Designing a minibinder for an AAA family ATPase

How can a small protein grip a surface where greasy side chains lie among charged ones? This largely helical site mixes leucine, valine and phenylalanine with arginine and lysine. A partner has to cover nonpolar surface while leaving charged groups either in water or suitably paired.

The target is an AAA family ATPase from the Terrabacteria group, possibly a single domain of it: MGIINAINRKALINKFLFQGPPGTGKTESAKQIARILNRDLFIIDSNNIIDSHLGQTGKNISELFAAINNISLPEKVIICFDEIDALALERVDQKDVREMGRVTTSILKALDNLNENIILIATTNLFKHFDRALSRRFDLVLNFNRYQRQDLIDISEIILNINS

The starting binder is a helical protein of 91 residues: SKYEKILKELDRLYIELTDDPNVDLEEIIERVKKLIEFLPDSDDKEAIKEFMEEVEETDDSEEKVDDLEVVLLILIAFFSKLIEEEEKENQ

In silico complex, binder last:
């Protein structure tokens, strides 16, 4: 009921955050939602973005989201950003604090500027202190302790109603 | 421990920055600068101080808020790690 009421306010809902411990099916749920909605799924693995060259990880993020925002059929796409919190805060042990700041800034700005017709699903493993910053950028936050098939159907129906 | 008190103050500052439309940015900056001094001496502490100098020199209020948010997140992460290291050493 609360989700249906949010949709009826004509608010665009295109950014979803899946929170939960590892192994709770967050990435698999994104795959199933894409199948139900008949959308092309693109999975961004945080490990594939990371680059050892100084400054390059932040540029990789900016370039990736620029390409995403230029997708020709944005309504046919779901972007899954897997383990989005790992990029910024798992790197606390990095040698360059300014690079950590640039990566974090790039992530938050990319979320703020995402094309409204693209559905983005991000997953996080509940890094406590970063979750508040992420939650503010997402339209809907779902907590995964144990997902059920009906929950996936319910989410998919909400997404279909937004796009109808 | 003193790191726990610092982390609580950082959480308060983060909430003030993000949720209070009437926030005094200069007052938040001065409180953050005091909290930075509690980090152990390191290249990371120096880098954070340099980042804060750039935040202070930023003229655009929205950009200043964005950068300050990032500094607070970095500090929260560093002090959280210091607390974890203390807990491992005391076990």
């Amino acid at each position: 009921m609360g989700i249906i009421n949010a949709i009826n306010r004509k608010a665009l809902i295109n950014k979803f955050l899946f929170q939960g411990p590892p192994g709770t099916g967050k990435t698999e749920s994104a795959k199933q939602i894409a199948r139900i909605l008949n959308r092309d799924l693109f999975i961004i693995d945080s490990n594939n973005i990371i680059d050892s060259h100084l400054g390059q990880t932040g540029k990789n993020i900016s370039e990736l989201f620029a390409a995403i925002n230029n997708i020709s059929l944005p309504e046919k796409v779901i972007i899954c950003f897997d383990e989005i919190d790992a990029l910024a805060l798992e790197r606390v042990d990095q040698k360059d604090v300014r690079e950590m700041g640039r990566v974090t800034t790039s992530i938050l700005k990319a979320l703020d500027n995402l094309n409204e017709n693209i559905i983005l699903i991000a997953t996080t493993n509940l890094f406590k202190h970063f979750d508040r910053a992420l939650s503010r950028r997402f339209d809907l936050v779902l907590n995964f302790n144990r997902y059920q098939r009906q929950d996936l159907i319910d989410i998919s129906e909400i997404i279909l109603n937004i796009n109808s | 421990s003193k790191y726990e008190k610092i982390l609580k103050e950082l959480d308060r500052l983060y909430i003030e920055l993000t949720d209070d439309p009437n926030v005094d940015l200069e007052e938040i900056i001065e409180r953050v600068k005091k909290l930075i001094e509690f980090l152990p001496d390191s290249d990371d502490k120096e880098a954070i101080k340099e980042f804060m100098e750039e935040v202070e020199e930023t003229d655009d209020s929205e950009e200043k808020v964005d950068d300050l948010e990032v500094v607070l997140l970095i500090l929260i992460a560093f002090f959280s790690k210091l607390i974890e290291e203390e807990e491992k050493e005391n076990q």

All structures and binding effects described here come from computer modelling, not from measurement. Each mutant is made from the best design so far and compared with it, and every change is to the binder.

What does p.Glu54Ile do? It replaces an acid in helix 3 with a branched nonpolar side chain. The starting design has no reliable placement on the target, so Glu54 has no known partners.

Result: Predicted affinity falls, and the change is dropped. The mutant cannot be placed reliably either, so contacts offer no explanation.

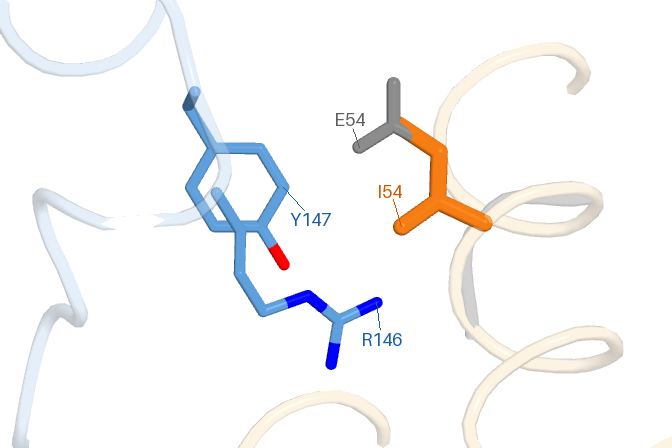
Close-up of p.Glu54Ile near target Arg146 and Tyr147, with the old binder laid onto the new pose (old side chain gray, new one orange, target residues blue). Here and below, any dashes link polar atoms that lie close in one sampled model; some don't hold up in repeat predictions, and the text doesn't count them.

How does p.Leu73Met fare? It swaps a branched side chain in helix 4 for a more flexible one. The contacts of Leu73 are likewise unknown at this stage.

Result: The modelled interface deteriorates, so leucine stays. The binding arrangement remains uncertain, and no structural reason can be given.

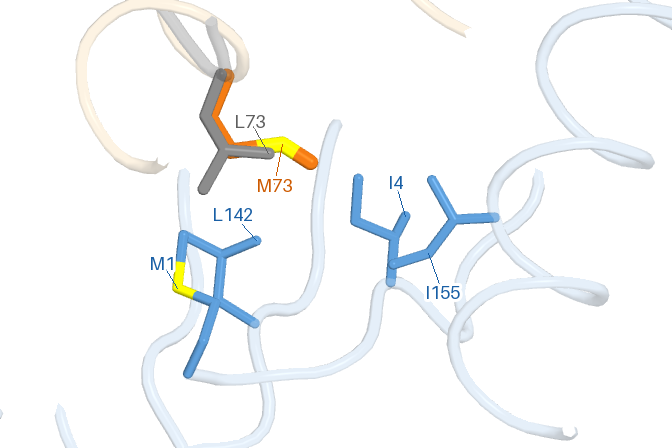
Position of p.Leu73Met by target Met1, Ile4, Leu142 and Ile155, with the old binder laid onto the new pose.

What follows from p.Ala47Thr? It adds a hydroxyl and a methyl group to Ala47 of helix 3, which has no assignable contacts.

Result: Predicted affinity rises, and the change is kept. The binder now has a credible pose, with Thr47 resting against target Val97 and Arg98. The extra bulk probably helps helix 3 settle there.

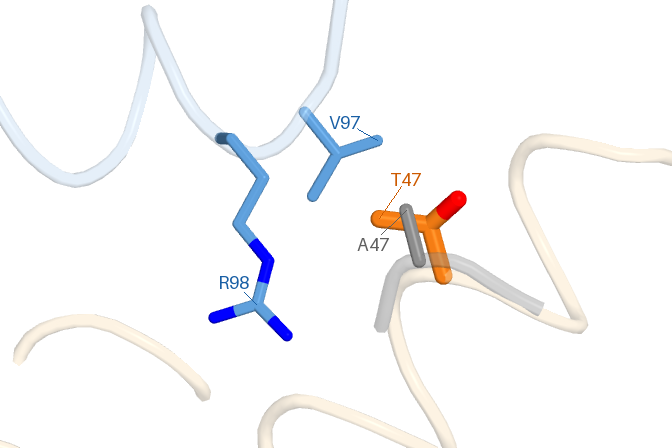
The change p.Ala47Thr beside target Val97 and Arg98.

What is the effect of p.Leu7Phe? Leu7, in helix 1, packs against target His129.

Result: The modelled interface deteriorates sharply, and the change is discarded. The mutant has no dependable pose. A rigid ring may be harder to accommodate here than leucine, though no new contacts are available to confirm this.

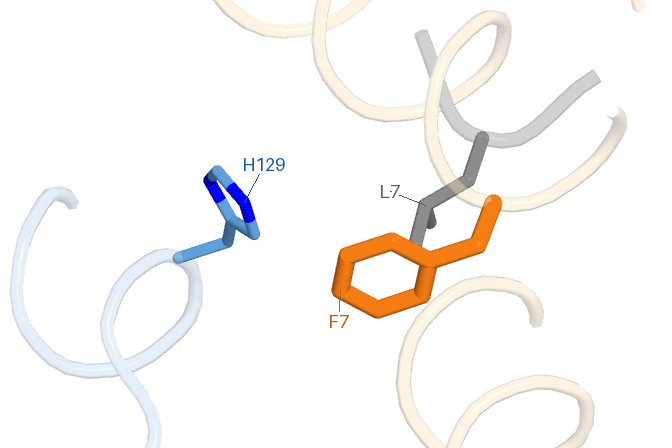
The change p.Leu7Phe beside target His129.

What happens with p.Phe51Met? The ring of Phe51, in helix 3, only grazes target Arg98.

Result: Predicted affinity rises, and methionine is carried forward. Met51 packs properly against Arg98. Arginine has a hydrocarbon stem beneath its charged tip, and an aliphatic side chain may fit alongside it more easily than the ring does here.

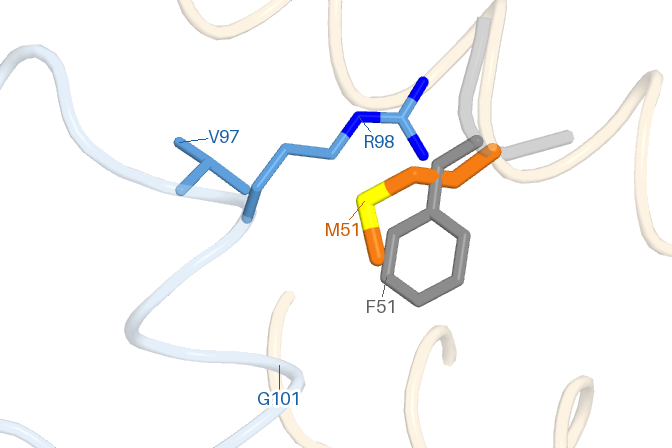
The change p.Phe51Met with target Val97, Arg98 and Gly101.

How does the design respond to p.Glu69Gln? Glu69, in helix 4, forms a salt bridge with target Arg137, and glutamine has a similar shape without the charge.

Result: The modelled interface improves, and the change stays. Gln69 hydrogen-bonds to Arg137, while binder Ser80 gains packing against target Phe127. A neutral amide costs less to remove from water than a carboxylate, which may outweigh the lost salt bridge.

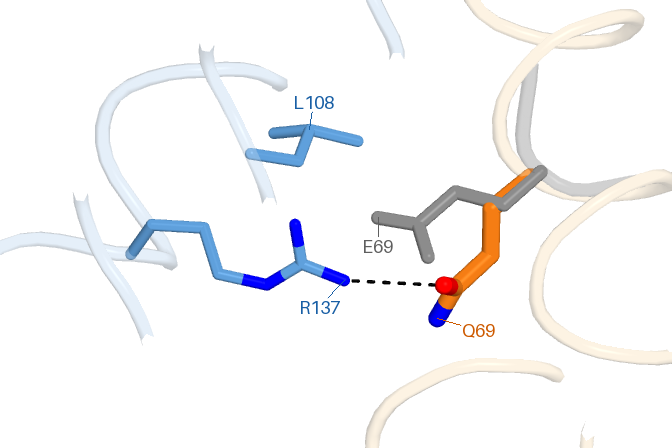
The change p.Glu69Gln with target Leu108 and Arg137.

What comes of p.Lys8Asp/p.Ile83Val? The first reverses a charge in helix 1, and the second trims a side chain in helix 4. Neither original residue touches the target consistently.

Result: Predicted affinity rises, and both changes are kept. Asp8 just brushes target His129, and Val83 makes no lasting contact. Added negative charge may suit this basic surface, but the contacts explain little, and neither change can be credited alone.

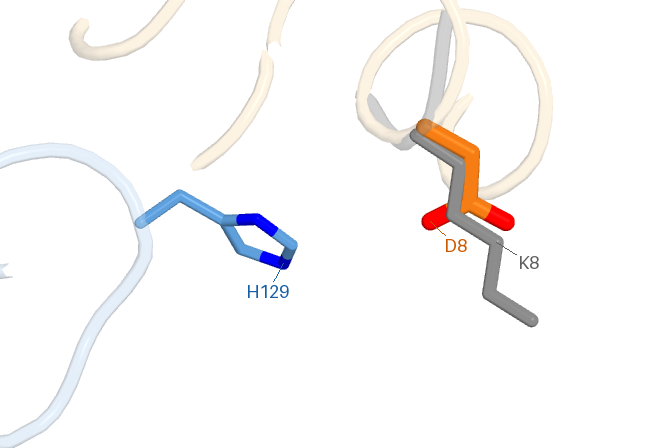
The p.Lys8Asp part of the mutant beside target His129.

What does p.Leu7Phe/p.Asp11Val do? In helix 1, Leu7 and Asp11 both pack on target His129. Asp11 also hydrogen-bonds to it and forms a salt bridge with target Arg132.

Result: Predicted affinity falls steeply, and both changes are dropped. No trustworthy pose remains. Valine cannot make the polar bonds of aspartate, but p.Leu7Phe was already very damaging alone, so the share due to p.Asp11Val is unknown.

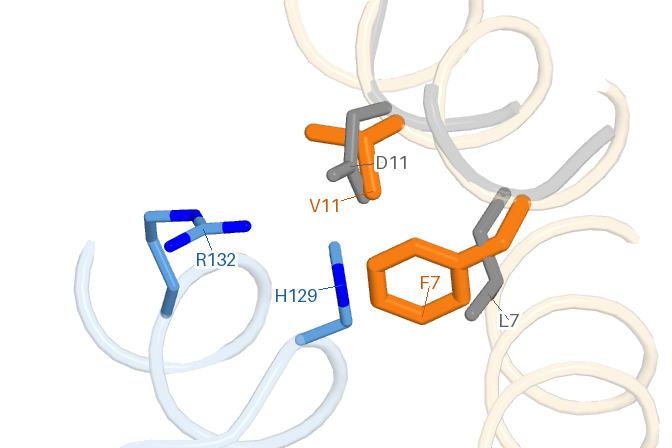
The changes p.Leu7Phe/p.Asp11Val by target His129 and Arg132, with the mutant laid onto the earlier design's pose.

What is the consequence of p.Ile76Ala? Ile76, in helix 4, lies against target His129 and Phe130.

Result: The modelled interface deteriorates greatly, and isoleucine is retained. Ala76 still touches Phe130 but no longer reaches His129. Binder Asp11 gains packing on target Arg132, which evidently does not compensate. A lone methyl group probably leaves too much of these rings uncovered.

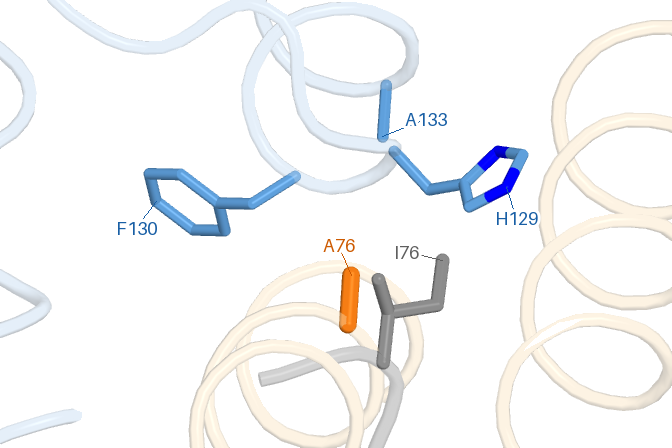
The change p.Ile76Ala with target His129, Phe130 and Ala133.

How does p.Leu7Phe/p.Ala77Tyr turn out? Leu7 contacts target His129, and the small Ala77 of helix 4 sits against target Phe130.

Result: There is a large fall in predicted affinity, and neither change is kept. Phe7 does pack on His129 this time, while Tyr77 meets target Leu89, Val92 and Met100 instead of Phe130. Binder Asp44, Leu73 and Ile76 lose their hold on target Lys95, Thr104 and His129, respectively. The added bulk may shift the binder, but with p.Leu7Phe present, the tyrosine cannot be judged separately.

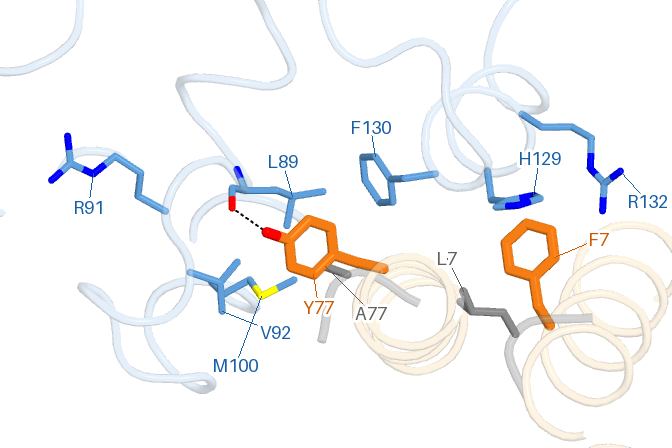
The changes p.Leu7Phe/p.Ala77Tyr among target Leu89, Arg91, Val92, Met100, His129, Phe130 and Arg132.

What happens with p.Val70Glu? Val70, in helix 4, packs against target Gly101, Thr104 and Thr105.

Result: Predicted affinity falls sharply, so valine stays. Glu70 touches Gly101 and target Arg102 but leaves both threonines. In helix 1, binder Asp11 loses its hydrogen bond to target His129, and binder Tyr14 moves from target Ala133 and Arg136 to Arg137. Binder Asp8 and Asp11 gain contacts with target Arg132. A long, charged side chain seems to fit poorly where the helices approach closely, disturbing distant contacts too.

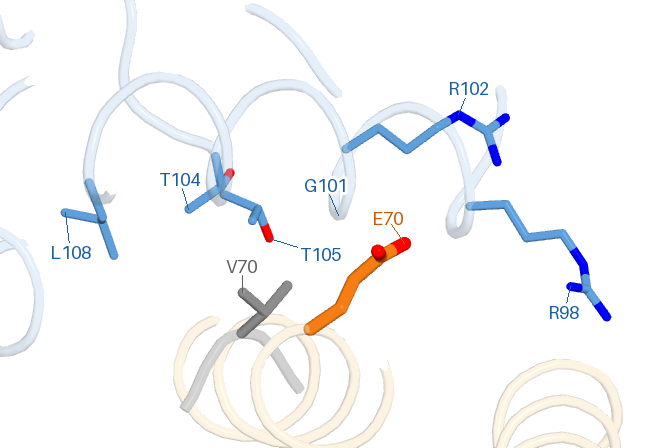
The change p.Val70Glu with target Arg98, Gly101, Arg102, Thr104, Thr105 and Leu108.

What about p.Met51Val? Met51 packs on target Arg98, and valine is shorter and branched.

Result: Predicted affinity is essentially unchanged, and methionine remains. Val51 also packs on Arg98, and binder Thr18 gains a hydrogen bond to target Arg136. Position 51 appears to accept aliphatic side chains of different lengths.

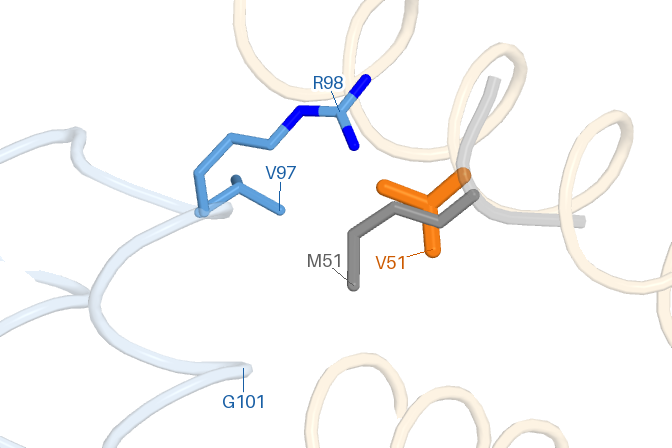
The change p.Met51Val with target Val97, Arg98 and Gly101.

What follows from p.Thr18Ala/p.Val70Glu? Binder Thr18 lightly touches target Arg136, while Val70 covers target Gly101, Thr104 and Thr105.

Result: The modelled interface deteriorates severely, and both changes are discarded. Ala18 has no persistent contact, and Glu70 packs only on Gly101. Helix 1 rearranges much as it did with p.Val70Glu alone, and new salt bridges from binder Asp8 and Asp11 to target Arg132 and Arg136 do not rescue it. The glutamate is probably sufficient to explain the loss.

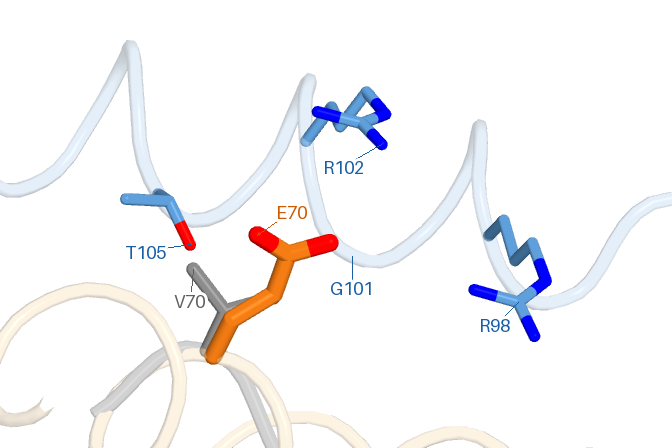
The p.Val70Glu part of the mutant by target Arg98, Gly101, Arg102 and Thr105, with the old binder laid onto the new pose.

What is the effect of p.Leu73Phe/p.Phe78Val? In helix 4, Leu73 sits among target Thr104, Leu108, Phe130 and Ala133, and Phe78 rests on target Val92 and Val97.

Result: The modelled interface holds about level, and the pair is not adopted. Phe73 keeps the leucine's partners and adds target Leu134, while binder Ala77 gains target Met100. Val78 only skims the two valines. A gain at one position may offset a loss at the other, or both changes may matter little.

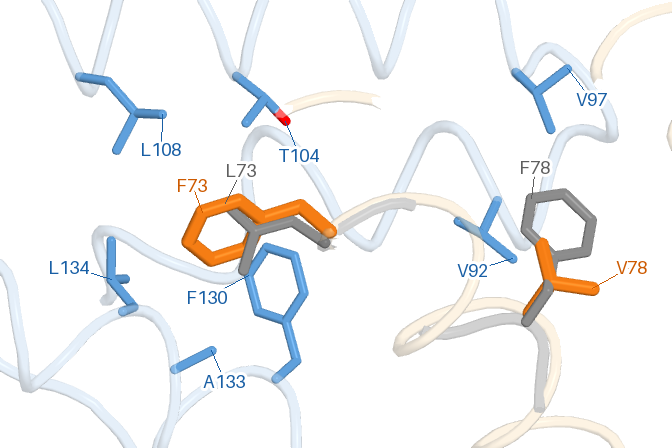
The changes p.Leu73Phe/p.Phe78Val with target Val92, Val97, Thr104, Leu108, Phe130, Ala133 and Leu134.

How does p.Asp66Leu fare? Asp66, in helix 4, has no regular partner on the target.

Result: Predicted affinity rises, and the change is carried forward. Leu66 packs against target Leu108 and Lys109. It probably extends the nonpolar face of helix 4, covering the leucine and the lysine's hydrocarbon stem, which aspartate is poorly suited to do.

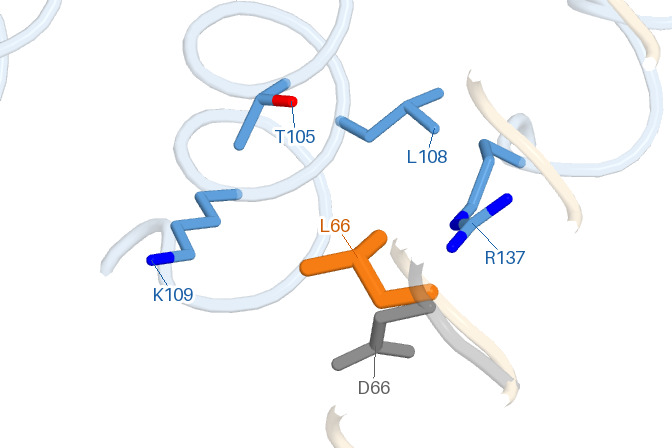
The change p.Asp66Leu with target Thr105, Leu108, Lys109 and Arg137.

What does p.Gln69Arg/p.Ile74Asn do? In helix 4, Gln69 hydrogen-bonds to target Arg137, and Ile74 packs on target Val97 and Met100.

Result: Predicted affinity falls a long way, and both changes are dropped. The binder can no longer be placed with confidence. Arg69 could repel Arg137, and Asn74 would put a polar amide against nonpolar surface. Either or both may be responsible.

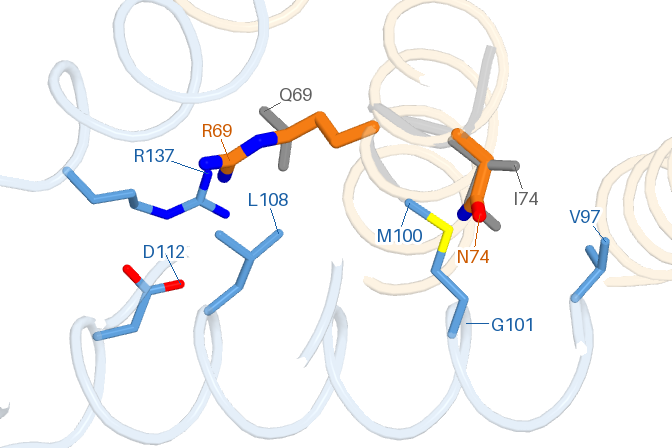
The changes p.Gln69Arg/p.Ile74Asn by target Val97, Met100, Gly101, Leu108, Asp112 and Arg137, with the mutant laid onto the earlier design's pose.

What comes of p.Leu73Val? It shortens the side chain that contacts target Thr104, Leu108, Phe130 and Ala133.

Result: The modelled interface deteriorates markedly, and leucine stays. Val73 reaches only Thr104 and Phe130. Binder Ile76 loses Phe130, and the salt bridge from binder Glu84 to target Lys128 breaks, although binder Asp11 gains one with target Arg132. Valine probably underfills a pocket that leucine and phenylalanine can span. Shape may matter as well as reach, since methionine also lowered predicted affinity in the starting design.

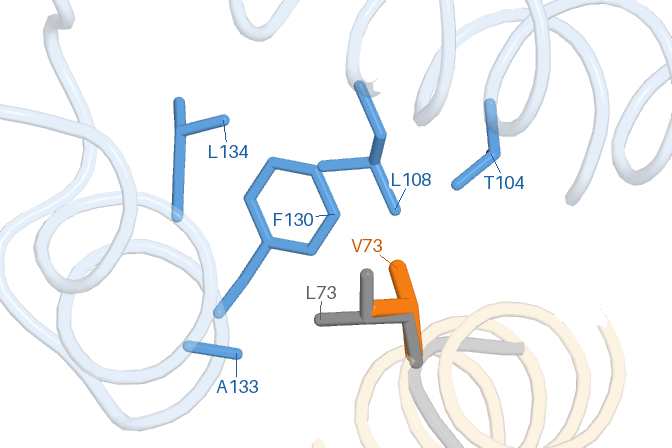
The change p.Leu73Val with target Thr104, Leu108, Phe130, Ala133 and Leu134.

What happens with p.Ser80Glu? Ser80, in helix 4, makes only glancing contact with target His129.

Result: Predicted affinity stays much the same, and serine is retained. Glu80 packs on target Lys128 and His129 and hydrogen-bonds to the backbone of His129 and Phe130. These bonds may only repay the cost of taking a charge out of water.

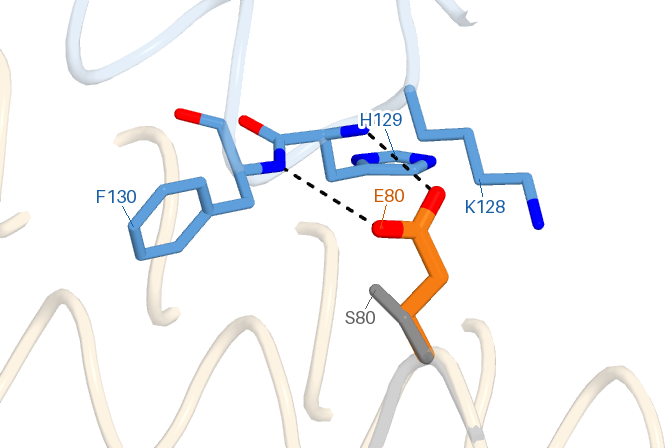
The change p.Ser80Glu with target Lys128, His129 and Phe130.

The best design overall carries p.Lys8Asp/p.Ala47Thr/p.Phe51Met/p.Asp66Leu/p.Glu69Gln/p.Ile83Val. Its predicted affinity is far above that of the start, and its interface is modelled with confidence.

Its sequence is: SKYEKILDELDRLYIELTDDPNVDLEEIIERVKKLIEFLPDSDDKETIKEMMEEVEETDDSEEKVLDLQVVLLILIAFFSKLVEEEEKENQ

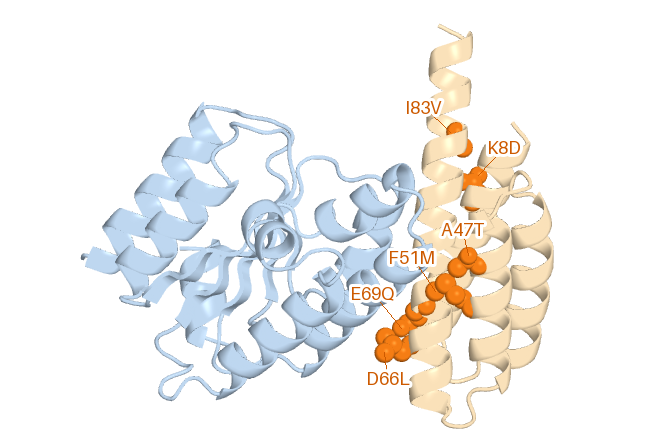
The final complex, with the target pale blue, the binder pale orange and the side chains that differ from the start as orange spheres.

For this target, the predictions favor a nonpolar core on binder helix 4. Position 70 wants a compact, uncharged side chain such as valine against target Gly101, Thr104 and Thr105. Position 73 wants the reach of leucine, with phenylalanine tolerated in one double mutant, and position 76 wants enough bulk to cover target His129 and Phe130. Binder Leu66 extends this face, and Ile74 and Phe78 continue it toward target Met100, Val97 and Val92. At position 69, glutamine is preferred to glutamate beside target Arg137.

On the flanks, the predictions favor threonine at binder position 47 and methionine or valine at 51, against target Arg98, and leucine at 7, against target His129. Binder Asp11 and Tyr14 hydrogen-bond to target His129 and Arg137, respectively. Salt bridges border the core, linking binder Glu50 and Glu54 to target Arg98, Asp19 to Arg136, Lys81 to Asp93 and Glu84 to Lys128, though most are never tested alone.

The predictions argue against glutamate at binder position 70, valine at 73, alanine at 76, phenylalanine at 7, and arginine at 69 combined with asparagine at 74. Extra polar contacts do not by themselves raise predicted affinity, and they do not make up for lost packing in the core.